Reshaping a nanobody against a PTS EIIB type-3 domain

Our target was a PTS EIIB type-3 domain-containing protein from unclassified Chloroflexota: MGASADSSAALRVIMVCAGGMSSSLVEGHIRQAAEAVGLALDLRSMSVFELERIDFGLAPAVDVILVAPQVRFLRRSVERRTAPAGIAVLSIEPMDFGMADGEAILHKLLTATGRAPAARA

Our starting binder was this nanobody, numbered sequentially along its chain: QVQLVESGGGLVQAGGSLRLACIASGRTISIFTMAWFRQAPGKEREFVAAILSRGYLTYYGESVKGRFTISRDNAKNTVYLQMNRLKPEDTAVYFCAARDKSEPGRADNPANYFWGQGTQVTVSS

Structure prediction before any mutation:
């Protein structure tokens, strides 16, 4: 039951990653694609350790967690923790992450959440 | 430097369809966000549609959403605009435009595009 928030509200995304230059580039490319199509996006990257400290029952709403390839072994654990809150969990494909293909990753996000780019009047 | 040449414009009756093509040369379009803008006489250039460099994401002006479809074929270095259910208010010169995929900002902002020369579309009632 992944109902999106108000269409004016940002899509709230956490990317769980190992960090480093590759993660920063991927994050930047996702933001660029979102900006190009007028999608309000609240994207935050964090480590597995940081994610484990979040109480999803109490924390601000999160729409999607993206799991980077380097930490894909955590997907089931993340899904178990977030299922009660109705948070979608998506894997980033190794090729998309390696190529820093923010457009492909954003497309996956929009498909999973049913969000569409906003048109200008 | 990229050159953009539009084709497929013409006169069509209201309710009809046209397909515009834009062939690029000098650079591969795989590095560009591609867009269509239009300009009616005496009016500001209006955003019509954009398609991001990989072709996964499209973005439409509200007045054309549901009627127009932008697509790209990177192998042919070509972008298309399929225009259906045309109305007299769609009458304009249609411009193909290209912007570096790394350029920040909304695709509907006309800044930082390379422009084609335009093709006339006239929709009669």
């Amino acid at each position: 039951m992944g109902a999106s928030a108000d269409s004016s509200a940002a899509l709230r995304v956490i990317m769980v990653c190992a960090g480093g230059m590759s993660s920063s580039l991927v994050e930047g490319h996702i933001r660029q694609a979102a900006e190009a199509v007028g999608l309000a996006l609240d994207l935050r990257s964090m480590s597995v350790f940081e994610l484990e400290r979040i109480d999803f029952g109490l924390a601000p709403a999160v729409d999607v967690i993206l799991v980077a390839p380097q930490v894909r072994f955590l997907r089931r654990s993340v899904e178990r923790r977030t299922a009660p809150a109705g948070i979608a969990v998506l894997s980033i494909e190794p090729m998309d992450f390696g190529m820093a293909d923010g457009e492909a990753i954003l497309h996956k996000l929009l498909t999973a959440t049913g969000r569409a780019p906003a048109a200008r009047a | 430097q990229v050159q953009l040449v539009e084709s497929g414009g013409g006169l069509v009756q209201a309710g009809g369809s046209l397909r515009l093509a834009c062939i690029a040369s000098g650079r591969t379009i795989s590095i560009f966000t591609m867009a269509w803008f239009r300009q009616a006489p005496g009016k500001e250039r209006e955003f019509v549609a954009a398609i991001l460099s990989r072709g996964y994401l499209t973005y439409y002006g509200e007045s054309v959403k549901g009627r127009f479809t932008i697509s790209r074929d990177n192998a042919k270095n070509t972008v298309y605009l399929q225009m259906n259910r045309l109305k007299p208010e769609d009458t304009a010169v249609y411009f193909c435009a290209a912007r570096d995929k790394s350029e920040p900002g909304r695709a509907d902002n006309p800044a930082n595009y390379f422009w084609g020369q335009g093709t006339q579309v006239t929709v009669s009632s």

Every structure and outcome here was computed, and none came from an assay.

The site comprised two helical stretches of the target, around A36 and E103, and the loop from P117 to R120. The binder's CDR2 lay across it: L52 met target A33, A36, V37 and E103, S53 hydrogen-bonded to E103, and R54 formed a salt bridge with D101. Binder Y56 and L57 leaned on target E103 and H107, while Y59 reached the loop. CDR3 added backbone hydrogen bonds to target Q32, E35 and A36. This design began as the current lead.

1. The G55H+T58V variant was predicted to lose a great deal of affinity. In CDR2, G55 had grazed target E103, but histidine made no lasting contact, and position 58 still only brushed target P117. Binder L52 lost target A33, and Y56 lost E103. Perhaps the loop needed glycine's flexibility.

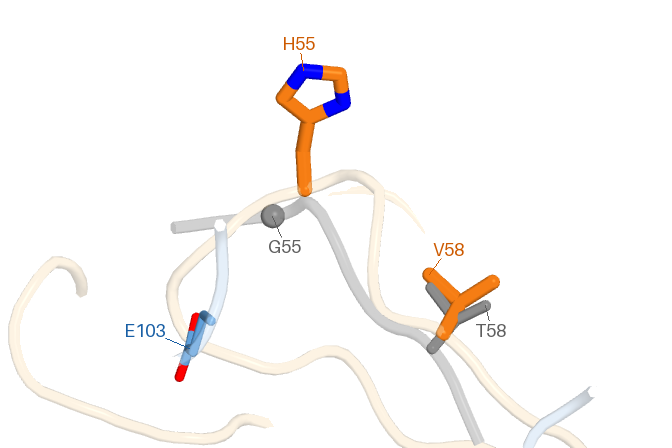
G55H and T58V near target E103, with old side chains gray, new ones orange and target residues blue. These views use one predicted model apiece and draw its polar contacts as dashes; some don't hold up in repeat predictions, and the text doesn't count them.

2. For predicted binding, R54Y+Y59H+N109W was strongly detrimental. The candidate could not be placed reliably, so its contacts were unknown. Tyrosine lacked the charge that R54 had offered target D101, and histidine replaced a ring that had spanned target V37 and the loop. In CDR3, N109 had only skimmed target R120.

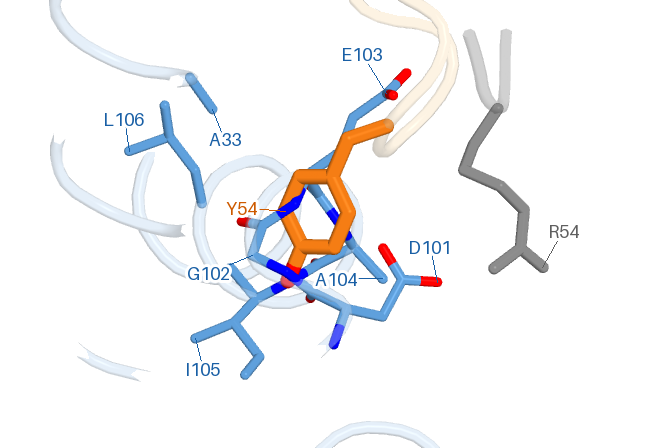
R54Y overlaid on the earlier pose, with target A33 and D101 through L106.

3. The computed affinity of T33P+P104G+D108V came out far behind the current lead's. Position 33, in CDR1, had no regular contact either way, and position 104 still just grazed target E35. Valine gave up D108's contact with target R120. The pose shifted, and target E103 lost a hydrogen bond to S53 while gaining one to L57's backbone.

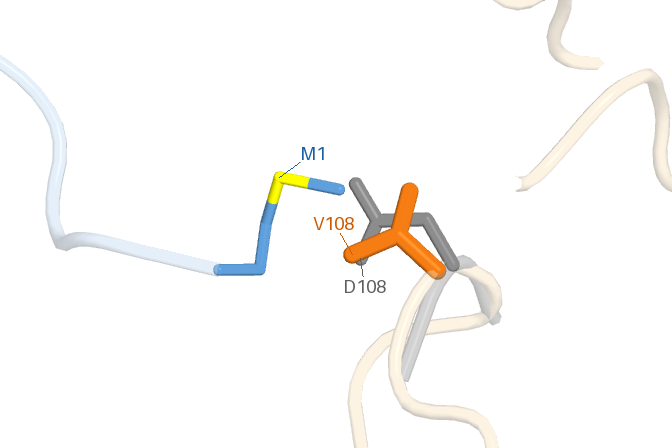
D108V and target M1, with the old binder overlaid on the new pose.

4. The R54Y+Y56Q variant lost much of its predicted affinity. Y54 still lay against target D101 and E103 and kept the backbone hydrogen bond, but the salt bridge was gone. Q56 retained target A104 and H107 but let go of E103. Either loss could have mattered.

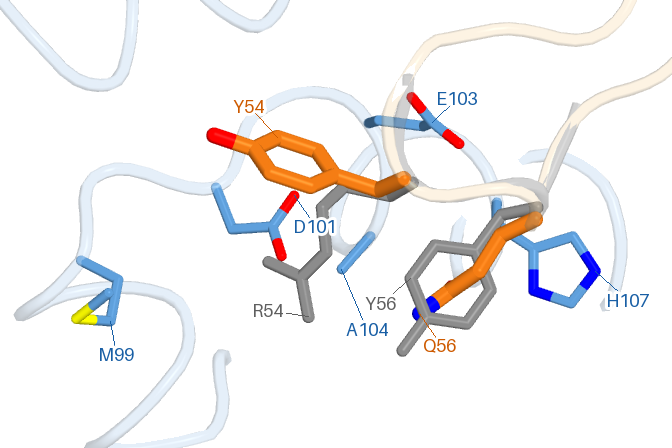
R54Y and Y56Q beside target M99, D101, E103, A104 and H107.

5. As far as modelled binding went, S53N+D108V was detrimental. Asparagine kept the backbone hydrogen bond to target E103 but not the one from serine's hydroxyl, and V108 hardly reached target R120. A new bond from L57's backbone to E103 apparently did not compensate.

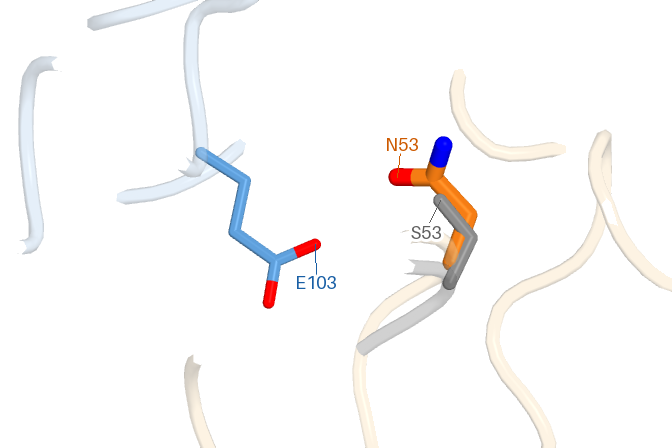
S53N next to target E103.

6. Set against the current lead, Y56T+S102D fell far behind in predicted affinity, and no dependable pose emerged. Threonine offered less surface than the ring that had covered target E103, A104 and H107. Aspartate put a negative charge where S102's backbone had bonded to target Q32, possibly too near the acidic E35.

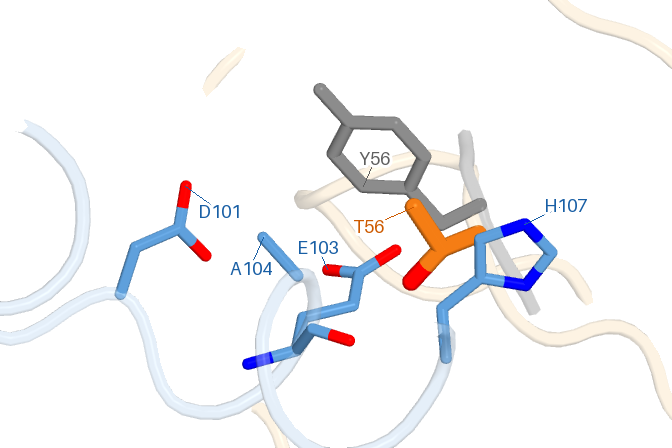
Y56T overlaid on the earlier pose, with target D101, E103, A104 and H107.

7. The L52F+A107G+D108N variant was expected to lose affinity heavily, and its placement was uncertain. Phenylalanine may have been too bulky for leucine's seat against target A33, A36, V37 and E103. Glycine could have loosened the backbone that bonded to target A36, and asparagine removed a negative charge beside R120.

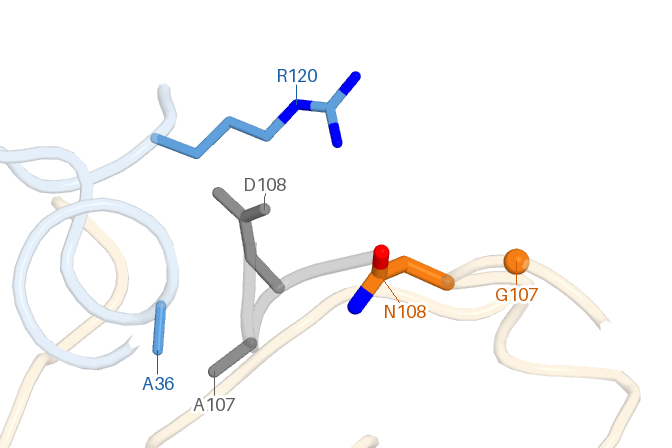
A107G and D108N overlaid on the earlier pose, with target A36 and R120.

8. P104R+A107I was highly detrimental to predicted binding. Where proline had grazed target E35, arginine formed a salt bridge and also met Q32. I107 kept its backbone bond to target A36 and added side-chain contact. But binder L52 lost target A33 and A36, and Y59 lost V37. The gains in CDR3 seemed to come at the expense of CDR2's nonpolar fit.

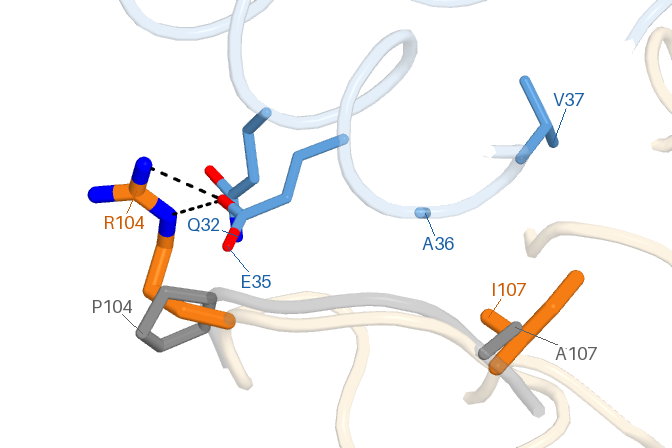
P104R and A107I beside target Q32, E35, A36 and V37.

9. The modelled affinity of Y59L+R99I+D108Q came out well behind, with no trustworthy pose to inspect. Leucine lacked the hydroxyl with which Y59 had presumably bonded to target A118's backbone. The other swaps removed CDR3 charges that had sat near target A36 and R120. The cause remained unclear.

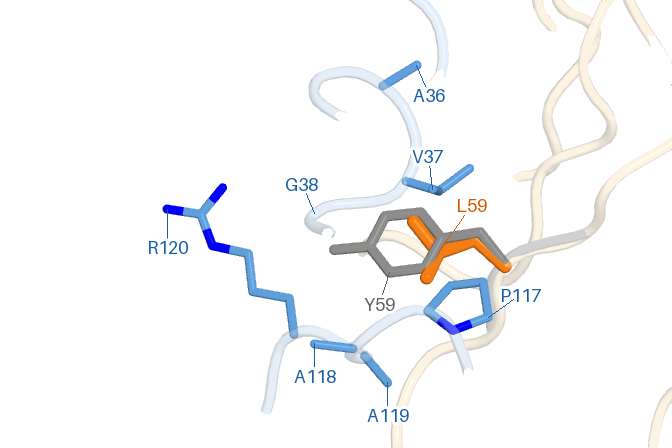
Y59L overlaid on the earlier pose, with target A36 through G38 and P117 through R120.

10. The L52K+S102T variant lost predicted affinity and adopted a different pose. K52 left leucine's largely nonpolar patch for target M99, and T102 no longer held target Q32. Burying a charge against alanine and valine is costly, which might explain the move.

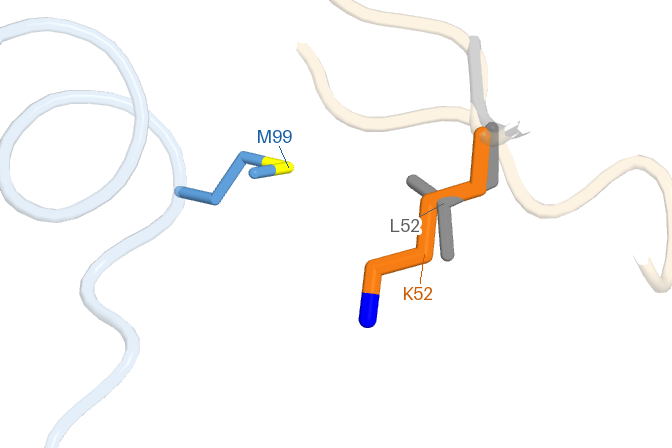
L52K and target M99, with the old binder overlaid on the new pose.

11. For predicted binding, Y56L+L57I+G105F was beneficial. L56 kept tyrosine's neighbours and added backbone hydrogen bonds to target E103 and H107. I57 kept leucine's, reached target V37 and bonded to E103 through its backbone. In CDR3, F105 traded a bond to target E35 for a backbone bond and packing with A36. Although L52 lost A36 and S53 lost a bond to E103, the fit appeared closer overall. All three swaps went forward in the new current lead.

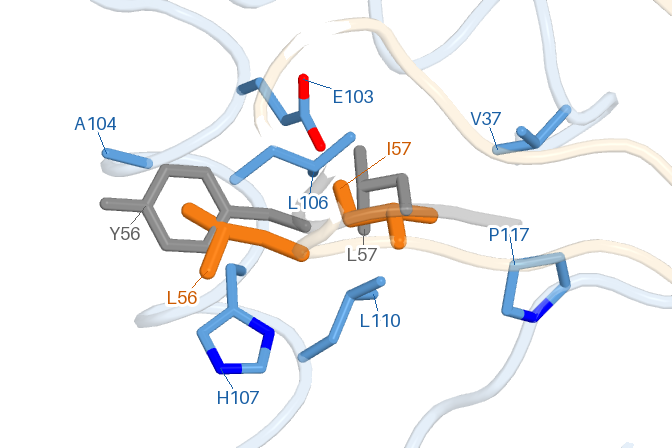
Y56L and L57I among target V37, E103, A104, L106, H107, L110 and P117.

12. The computed affinity of S53P+R54M+Y59D came out far behind that lead's, and the pose was unresolved. Proline had no backbone NH to offer target E103, and methionine could not form R54's salt bridge with D101. Aspartate put a charge where tyrosine had covered the nonpolar target V37, P117 and A118.

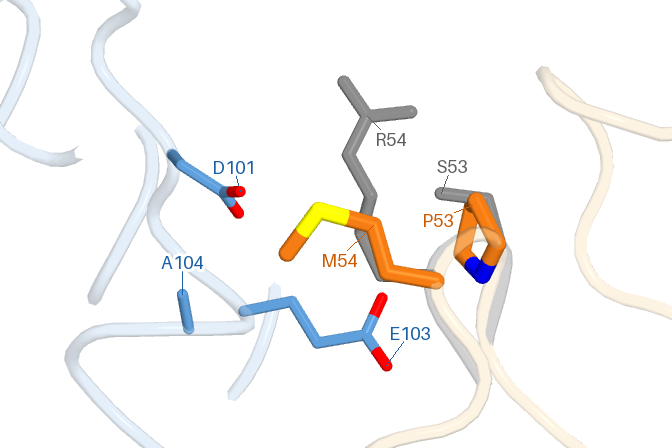
S53P and R54M overlaid on the earlier pose, with target D101, E103 and A104.

13. The L52F+G55V+A107L variant suffered a large predicted loss of affinity and found no convincing pose. Each swap added bulk at a close approach: L52 had rested on target A33, V37 and E103, while the backbones of G55 and A107 had bonded to target E103 and A36, respectively. Crowding was a plausible cause.

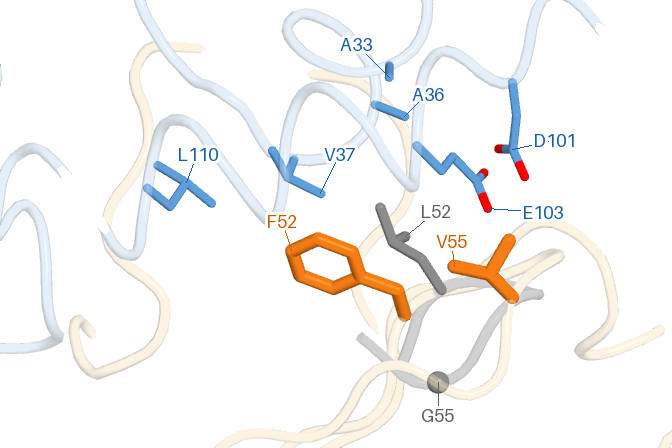
L52F and G55V with target A33, A36, V37, D101, E103 and L110.

14. As for expected binding, L52N+I57T was severely detrimental, and the model could not settle on a placement. Both swaps put smaller, polar groups where hydrocarbon had covered target A33, V37 and L106, probably weakening the hydrophobic centre of the interface.

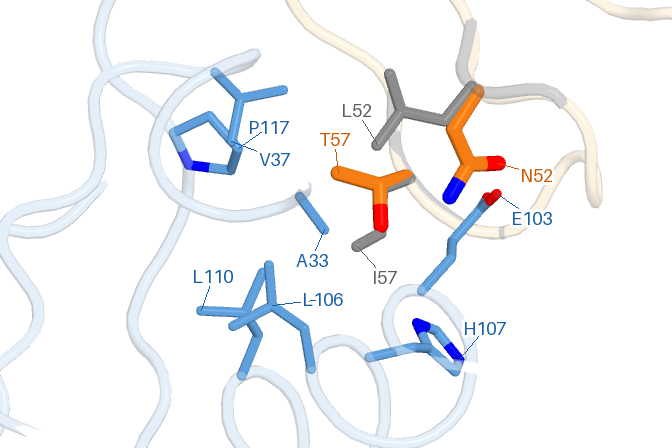
L52N and I57T overlaid on the earlier pose, with target A33, V37, E103, L106, H107, L110 and P117.

15. Against the current lead, I29F+L56Y+P104G came out behind in predicted affinity. The restored tyrosine kept leucine's packing partners but lost the backbone bond to target H107, and binder F105 stopped resting on A36. Contacts at positions 29 and 104 stayed absent and marginal, respectively. This hinted that leucine suited position 56, without isolating it.

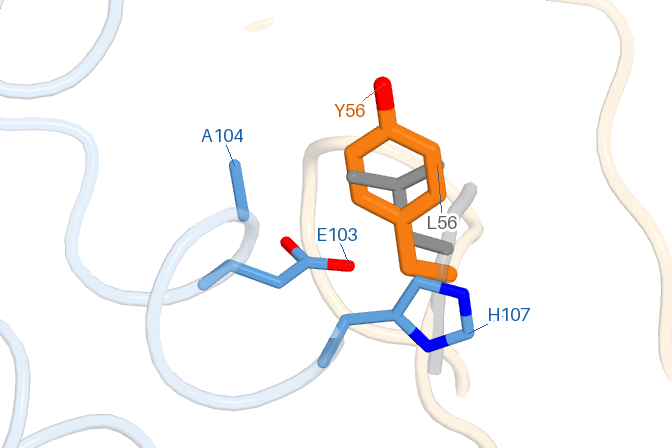
L56Y beside target E103, A104 and H107.

16. The L52M+Y59M variant gained predicted affinity. M52 kept leucine's contacts with target A33, V37 and E103, while M59 held V37, P117 and A118 and added A119. Framework F47 also reached target A119, I57 met L110, and S53 regained its hydrogen bond to E103. Flexible, unbranched side chains may have let the surfaces settle together. Both swaps were kept.

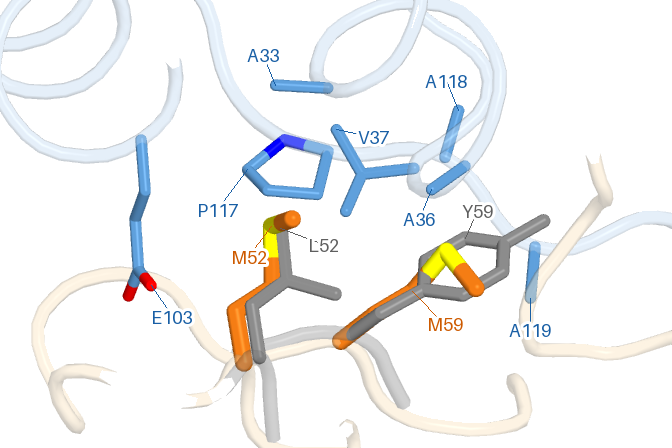
L52M and Y59M among target A33, A36, V37, E103 and P117 through A119.

That candidate was the best overall. Carrying L52M+Y56L+L57I+Y59M+G105F, it had a confidently modelled interface and far better predicted binding than the start.

Its sequence was: QVQLVESGGGLVQAGGSLRLACIASGRTISIFTMAWFRQAPGKEREFVAAIMSRGLITMYGESVKGRFTISRDNAKNTVYLQMNRLKPEDTAVYFCAARDKSEPFRADNPANYFWGQGTQVTVSS

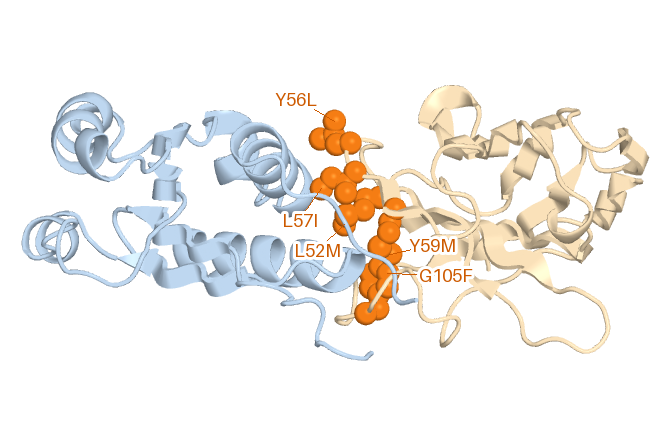
The whole final complex, with the target pale blue, the binder pale orange and side chains that differ from the start as orange spheres.

So what did this target want? Swaps always came in groups, so each preference was an inference. The predictions favored a CDR2 whose backbone, from position 53 to 57, hydrogen-bonded to target E103, with serine's hydroxyl at 53, a positive arginine at 54 facing target D101, and glycine at 55. Around that, they favored aliphatic side chains: methionine at 52 against target A33 and V37, leucine at 56 on A104 and H107, isoleucine at 57 reaching V37, L106 and L110, and methionine at 59 along the loop. Hydrophobicity alone was no guarantee, since the candidate with leucine at 59 fared badly.

In CDR3, the predictions favored phenylalanine at 105 and alanine at 107, both bonded to target A36's backbone, and aspartate at 108 beside R120. They argued against polar, charged or aromatic residues at 52, added bulk at 55 or 107, losing the charge at 54 or 108, and gaining contacts at the rim at the cost of CDR2's nonpolar fit.